# Reshaping a minibinder for a bacterial antitoxin

The target is a bacterial antitoxin, or possibly one domain of it, and the starting design is a 94-residue minibinder.

Target sequence: MDIVTANQLKTKGISVIESKLADKKEIIISVRGKEKYVVMAIEQYNYLRECELDAALNETRADYQNNKFITESVEDHIKRITK

Starting design: EEEEEEEEELEGLTAEEVQELLQEAAEIIIRALRASGLTAEAAIMEEFIELGQEMFVKGHFPPNISLAKVFRKEAERVGNNSEAVEIIVRVLLN

The binder's helices 3 and 4 lie along the target helix that runs through Arg49, Leu53, Leu57 and Tyr64. The loop between them forms backbone hydrogen bonds with target Ile70 and Glu72, while helices 1, 2 and 5 meet the target's C-terminal helix.

All structures and binding outcomes here are computational estimates, not measurements. Each trial modifies the incumbent, the best design so far, and is judged against it. Residues belong to the binder unless marked as the target's.

## 1. E54D + F61M + K73R

With E54D + F61M + K73R, predicted affinity falls. The shorter Asp54, in helix 3, only grazes target Tyr64, and Arg73 in helix 4 keeps its salt bridge to target Glu52 but stops packing on target Arg49. In the loop, Met61 preserves the contacts of Phe61, although its neighbours His60 and Pro62 lose packing. The interface appears looser, but no single replacement can be blamed.

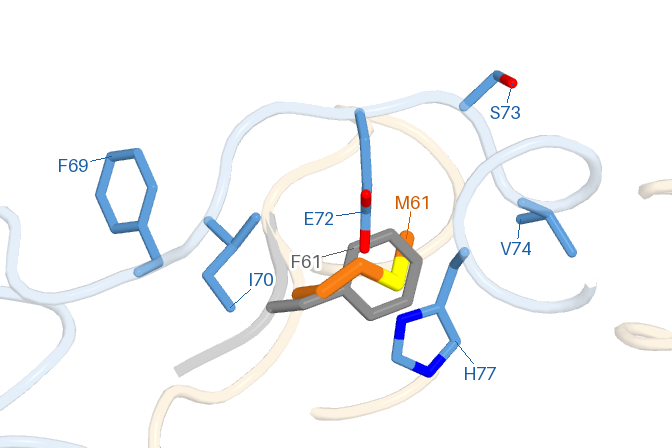
F61M near target Ile70, Glu72, Val74 and His77, with the old side chain gray, the new one orange and target residues blue. Each close-up shows one of several predicted models, with close polar atoms joined by dashes; the text counts only contacts that most of the models share.

## 2. V70I + E74Q + R77H

V70I + E74Q + R77H, all in helix 4, gives a poorer predicted binder. Ile70 adds packing on target Glu52, but neutral Gln74 trades a salt bridge with target Arg49 for a hydrogen bond. His77 also hydrogen-bonds to that arginine, while giving up target Tyr45 and Asn46. These losses may outweigh the relief of removing a positive charge near target Arg49.

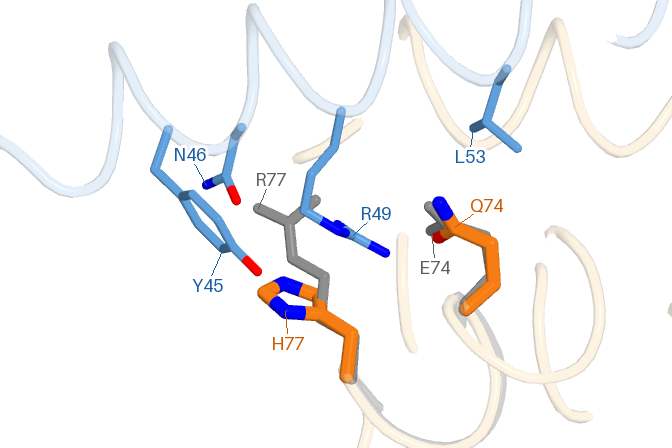
R77H and E74Q beside target Tyr45, Asn46, Arg49 and Leu53.

## 3. N64Q + L67K

N64Q + L67K is predicted to be tolerated, with about the same result as the incumbent, which stays. Loop residue Asn64 hydrogen-bonds to target Thr60 and Asp63, whereas Gln64 finds no lasting partner. Lys67 in helix 4 leaves target Leu57 but forms a salt bridge with target Asp63, perhaps compensating.

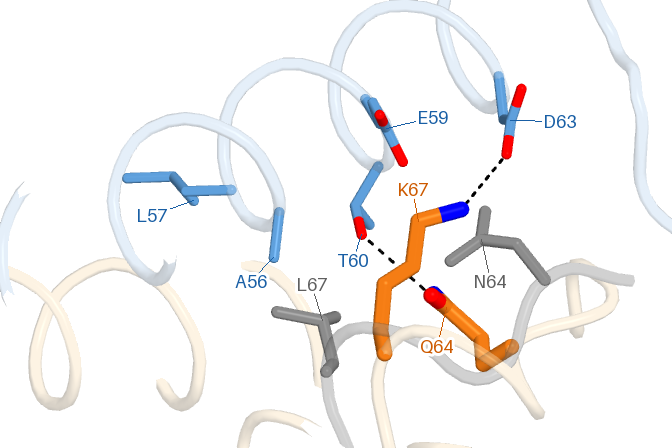
L67K and N64Q near target Leu57, Glu59, Thr60 and Asp63.

## 4. T14S + V18K + M55I

T14S + V18K + M55I is predicted to be severely damaging. No reliable complex emerges, so only the old contacts can guide us. Loop residue Thr14 hardly reaches the target, but Val18 in helix 2 rests on target Val74, and Met55 in helix 3 on target Tyr64. Lysine would bring charge to a nonpolar contact, and branched isoleucine may fit less well than flexible methionine.

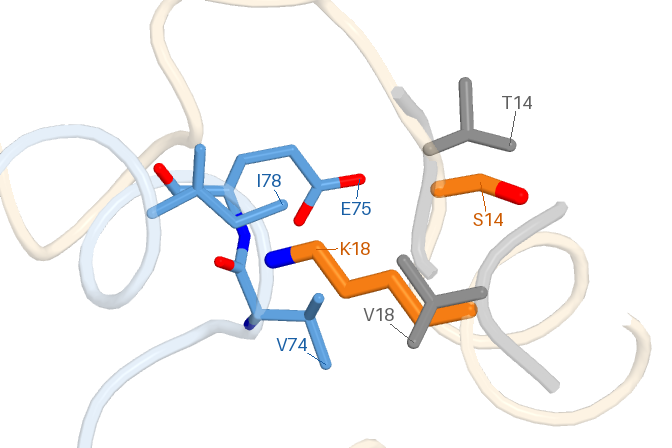
V18K and T14S near target Val74, Glu75 and Ile78, with the variant laid onto the earlier design's pose.

## 5. L51Y + M55F

Under L51Y + M55F, predicted binding is greatly reduced, and the binder's placement becomes uncertain. In the incumbent, Leu51 lies against target Thr60 and Arg61, one helical turn from Met55 on target Tyr64. Rigid rings may be too bulky between these closely packed helices.

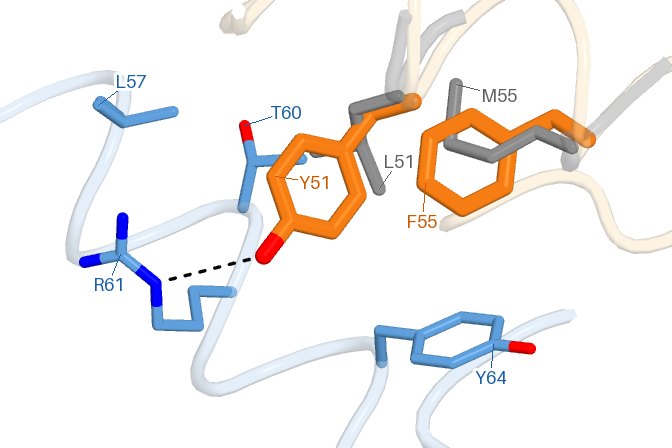
L51Y and M55F facing target Leu57, Thr60, Arg61 and Tyr64.

## 6. K58L + P62Y

The K58L + P62Y variant underperforms badly in silico, with no trustworthy binding mode. Lys58, at the end of helix 3, only brushes target Tyr64 and Thr71, while Pro62 packs against target Phe69. Proline restricts the backbone, so its removal may unsettle the loop that pairs with the target.

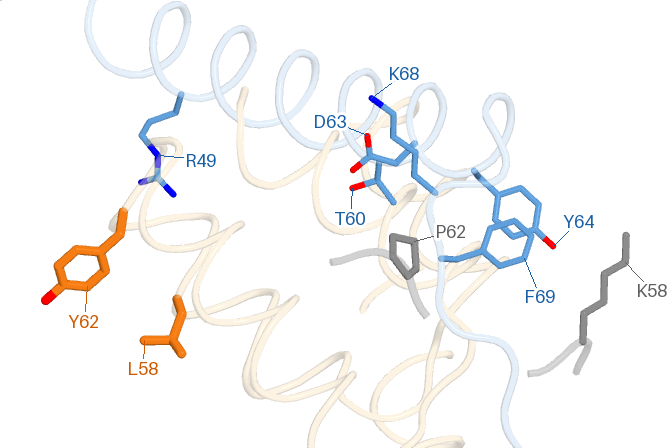
P62Y and K58L near target Tyr64, Lys68 and Phe69, with the variant laid onto the earlier design's pose.

## 7. L51F + G59L + P62D

For L51F + G59L + P62D, predicted affinity falls steeply. The complex cannot be modelled with confidence. This variant again puts a ring at position 51 and removes Pro62. It also replaces Gly59, whose backbone hydrogen-bonds to that of target Glu72, and leucine may struggle to adopt the turn that glycine allows.

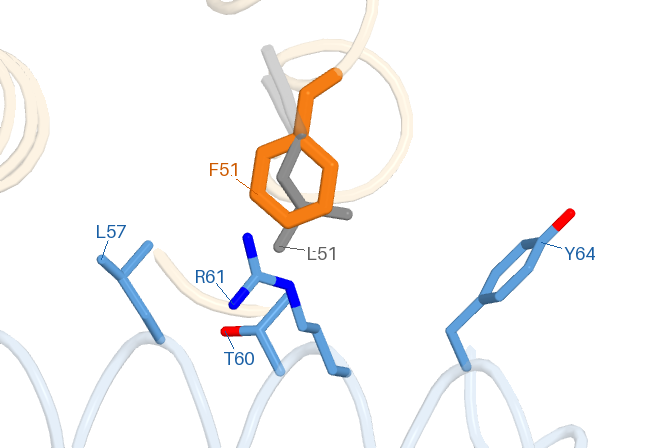
L51F facing target Leu57, Thr60, Arg61 and Tyr64.

## 8. L38T + E47M + R77I

L38T + E47M + R77I yields a much poorer predicted binder, without a dependable pose. Originally, loop residue Leu38 packs on target Asn46, Glu47 in helix 3 pairs with target Arg61, and Arg77 reaches target Tyr45, Asn46 and Arg49. Methionine cannot keep the salt bridge, and the smaller threonine and isoleucine may leave gaps.

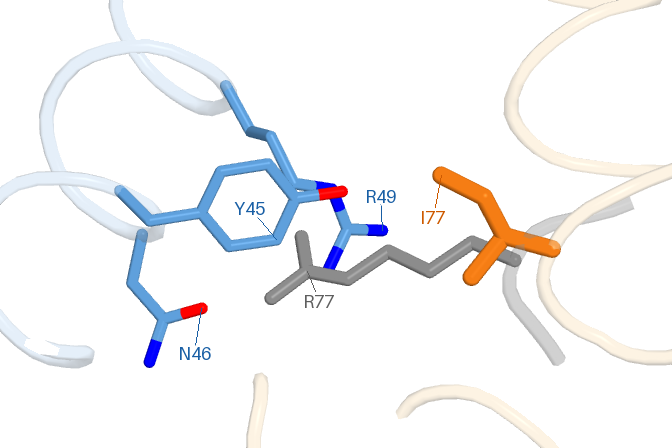
R77I beside target Tyr45, Asn46 and Arg49.

## 9. L10K + E54D

With L10K + E54D, predicted binding is reduced. Leu10 in helix 1 packs on target Thr82, a contact that lysine does not sustain. Asp54 this time both packs on and hydrogen-bonds to target Tyr64, but Pro62, Asn64 and Leu67 each lose an interaction. The new bond apparently cannot offset losses elsewhere.

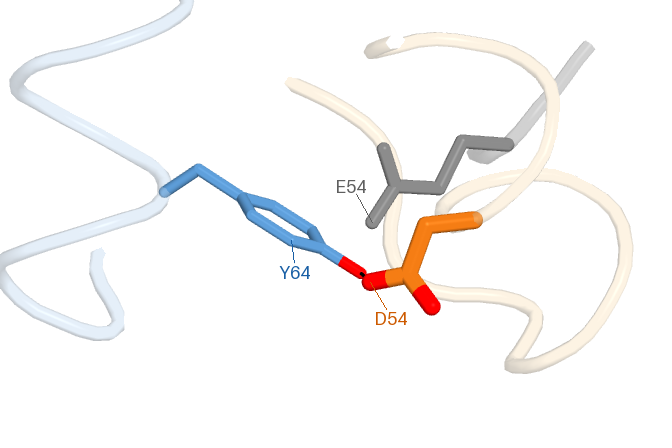
E54D beside target Tyr64.

## 10. E47I + K73R

The combination E47I + K73R is predicted to be damaging. Ile47 still packs on target Leu57 but forfeits the salt bridge to target Arg61. Arg73 keeps lysine's contacts and adds a hydrogen bond to the backbone of target Arg49. The binder also shifts, and Ala15, Met45 and Leu51 lose packing. The missing salt bridge may have helped hold helix 3 in register.

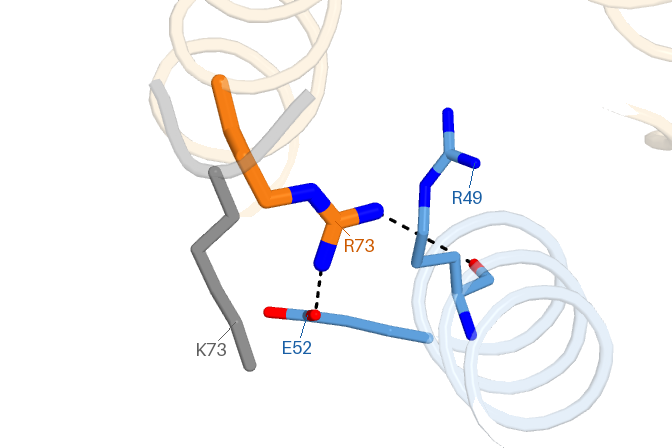
K73R beside target Arg49 and Glu52.

## 11. M55T + H60V + E74Y

M55T + H60V + E74Y makes predicted affinity fall sharply. No convincing arrangement is found. In the incumbent, His60 hydrogen-bonds to target Tyr64 and nestles among target Tyr64, Phe69 and Thr71, and valine has neither its ring nor its polar atoms. Threonine also shortens the side chain at 55, while Tyr74 lacks the charge that pairs with target Arg49. Any of these could contribute.

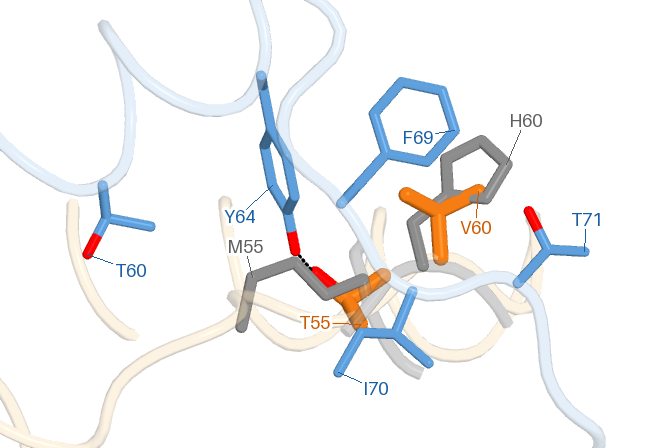
H60V and M55T near target Tyr64, Phe69 and Thr71.

## 12. E11R + V70A + R77F

With E11R + V70A + R77F, predicted affinity rises, and the variant becomes the incumbent. Glu11 in helix 1 scarcely meets the target, whereas Arg11 hydrogen-bonds to the side chain of target Thr82 and the backbone of target Thr82 and Lys83. The smaller Ala70 stays on target Leu53 but leaves target Ala56.

Phe77 gives up arginine's hydrogen bond to target Asn46 and packs on target Ile42, Tyr45 and Arg49. A neutral ring plausibly suits this patch because it covers the surface without repelling target Arg49. Nearby, Glu41 gains a salt bridge to that arginine. The credit belongs to the replacements as a set.

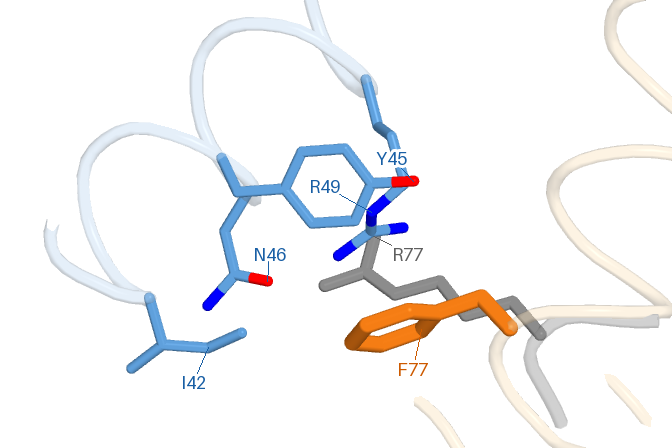
R77F beside target Ile42, Tyr45, Asn46 and Arg49.

## 13. E7D + P62Q

The E7D + P62Q variant underperforms the new incumbent in silico. Asp7 in helix 1 packs on target Thr82, as glutamate does. Gln62 retains target Phe69 but loses proline's packing on target Asp63 and Tyr64, while Val18, Ile44 and Leu51 also shed contacts. This again suggests that proline shapes the loop, though E7D may contribute.

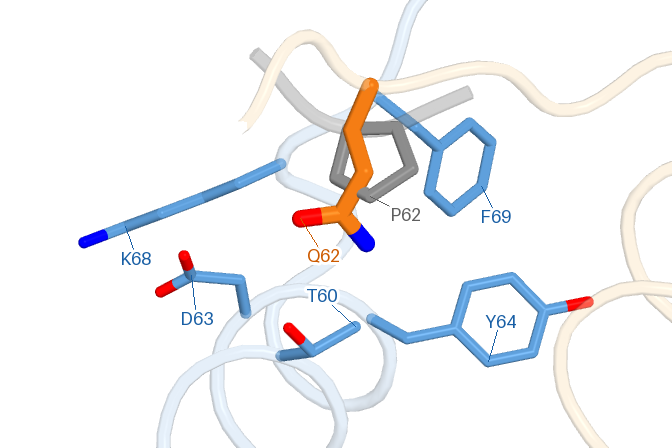
P62Q near target Asp63, Tyr64 and Phe69.

## 14. V18F + N94F

V18F + N94F is predicted to be highly damaging. Phe18 still touches target Val74, and C-terminal Phe94 adds target Ile81 to asparagine's contact with target His77. The local contacts therefore do not explain the outcome. Farther away, His60 loses a hydrogen bond and Leu67 loses packing, so the added bulk may alter how the binder sits.

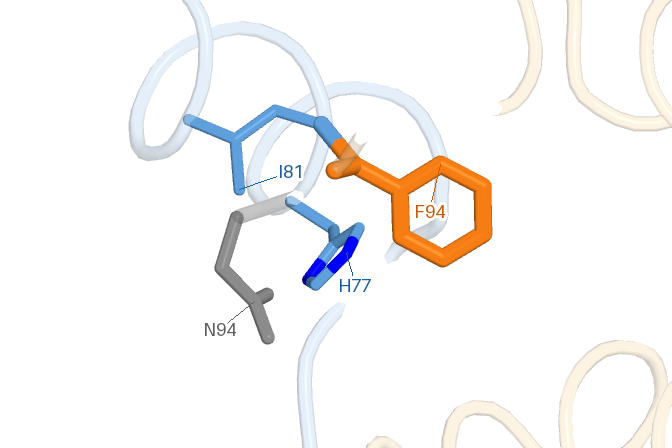
N94F near target His77 and Ile81, with the old binder laid onto the new pose.

## 15. N64F + F77K

After N64F + F77K, predicted binding is reduced. Phe64 packs on target Thr60 but cannot keep the hydrogen bond to target Asp63. Lys77 touches target Tyr45 and hydrogen-bonds to target Asn46, yet leaves target Ile42 and Arg49. Glu41 and Glu74 both lose their salt bridges to target Arg49, possibly because the added positive charge disturbs that network.

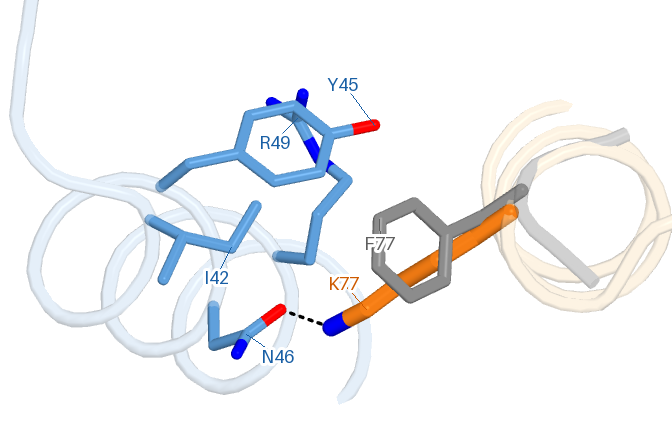
F77K beside target Ile42, Tyr45, Asn46 and Arg49.

## 16. E41A + K73R

E41A + K73R gives a better predicted binder, which takes over as the incumbent. Ala41 in helix 3 surrenders the salt bridge to target Arg49 and only skims target Glu50. Arg73 makes the same contacts as lysine, and Glu47 gains packing on target Leu57.

The contacts offer no clear explanation, although removing an acid near target Glu50 might help. K73R also appears in trials 1 and 10, where predicted affinity falls, so arginine cannot be assumed to help by itself.

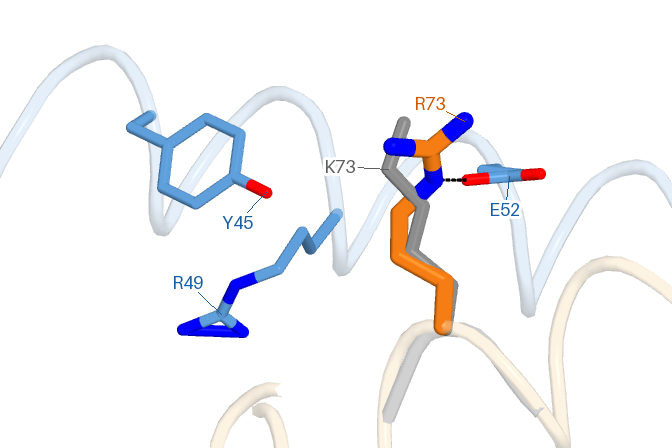
K73R beside target Tyr45, Arg49 and Glu52.

## 17. E7D + F77R

With E7D + F77R, predicted affinity falls. Asp7 again stays on target Thr82. Arg77 packs on target Tyr45 and Arg49 and restores the hydrogen bond to target Asn46, but Arg73 now lies close to the like charge of target Arg49, and Ala70 and Arg90 lose contacts. Crowded positive charge is a plausible cause, though E7D, shared with trial 13, cannot be excluded.

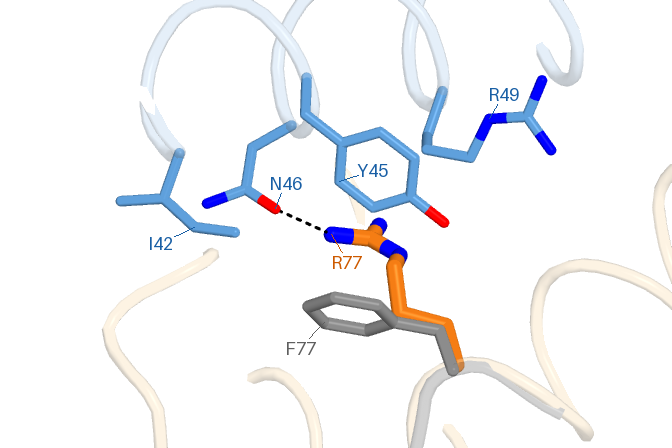
F77R beside target Ile42, Tyr45, Asn46 and Arg49.

## The resulting design

The best design comes from trial 16 and carries E11R + E41A + V70A + K73R + R77F. It is a far better predicted binder than the starting design, with a confidently modelled interface.

Final design: EEEEEEEEELRGLTAEEVQELLQEAAEIIIRALRASGLTAAAAIMEEFIELGQEMFVKGHFPPNISLAKAFRREAEFVGNNSEAVEIIVRVLLN

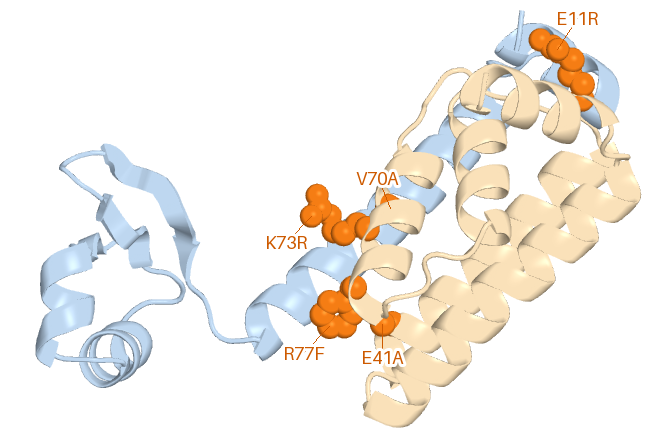
The whole final complex, with the target pale blue, the binder pale orange and side chains that differ from the start as orange spheres.

## What this target wants

Every trial combines replacements, so preferences at single positions remain inferences. Along the target's long helix, the predictions favor aliphatic packing from Ile44 and Leu51, with Glu47 paired to target Arg61. They disfavor variants with rings at 51 or with Met55 replaced, even though Met55 makes no steady contact in the final model.

In the loop, the predictions favor keeping Gly59, His60, Phe61 and Pro62, which pair with the target's backbone and pack around target Tyr64, Phe69 and Val74. Positions 64 and 67 seem more adaptable, at least when a polar partner for target Asp63 remains.

Around target Arg49 and Glu52, the favored arrangement has a small residue at 70, a base at 73, an acid at 74 and a large neutral ring at 77, with alanine at 41. Positive charge at 77 appears best avoided, but neither the histidine nor the isoleucine variant improves predicted binding.

Against the target's C-terminal helix, the predictions favor nonpolar Leu10, compact Val18 and a long hydrogen-bond donor, Arg11. Charge or bulk at 18 appears unwelcome. Throughout, they favor preserving the overall fit over adding a local contact at the expense of others.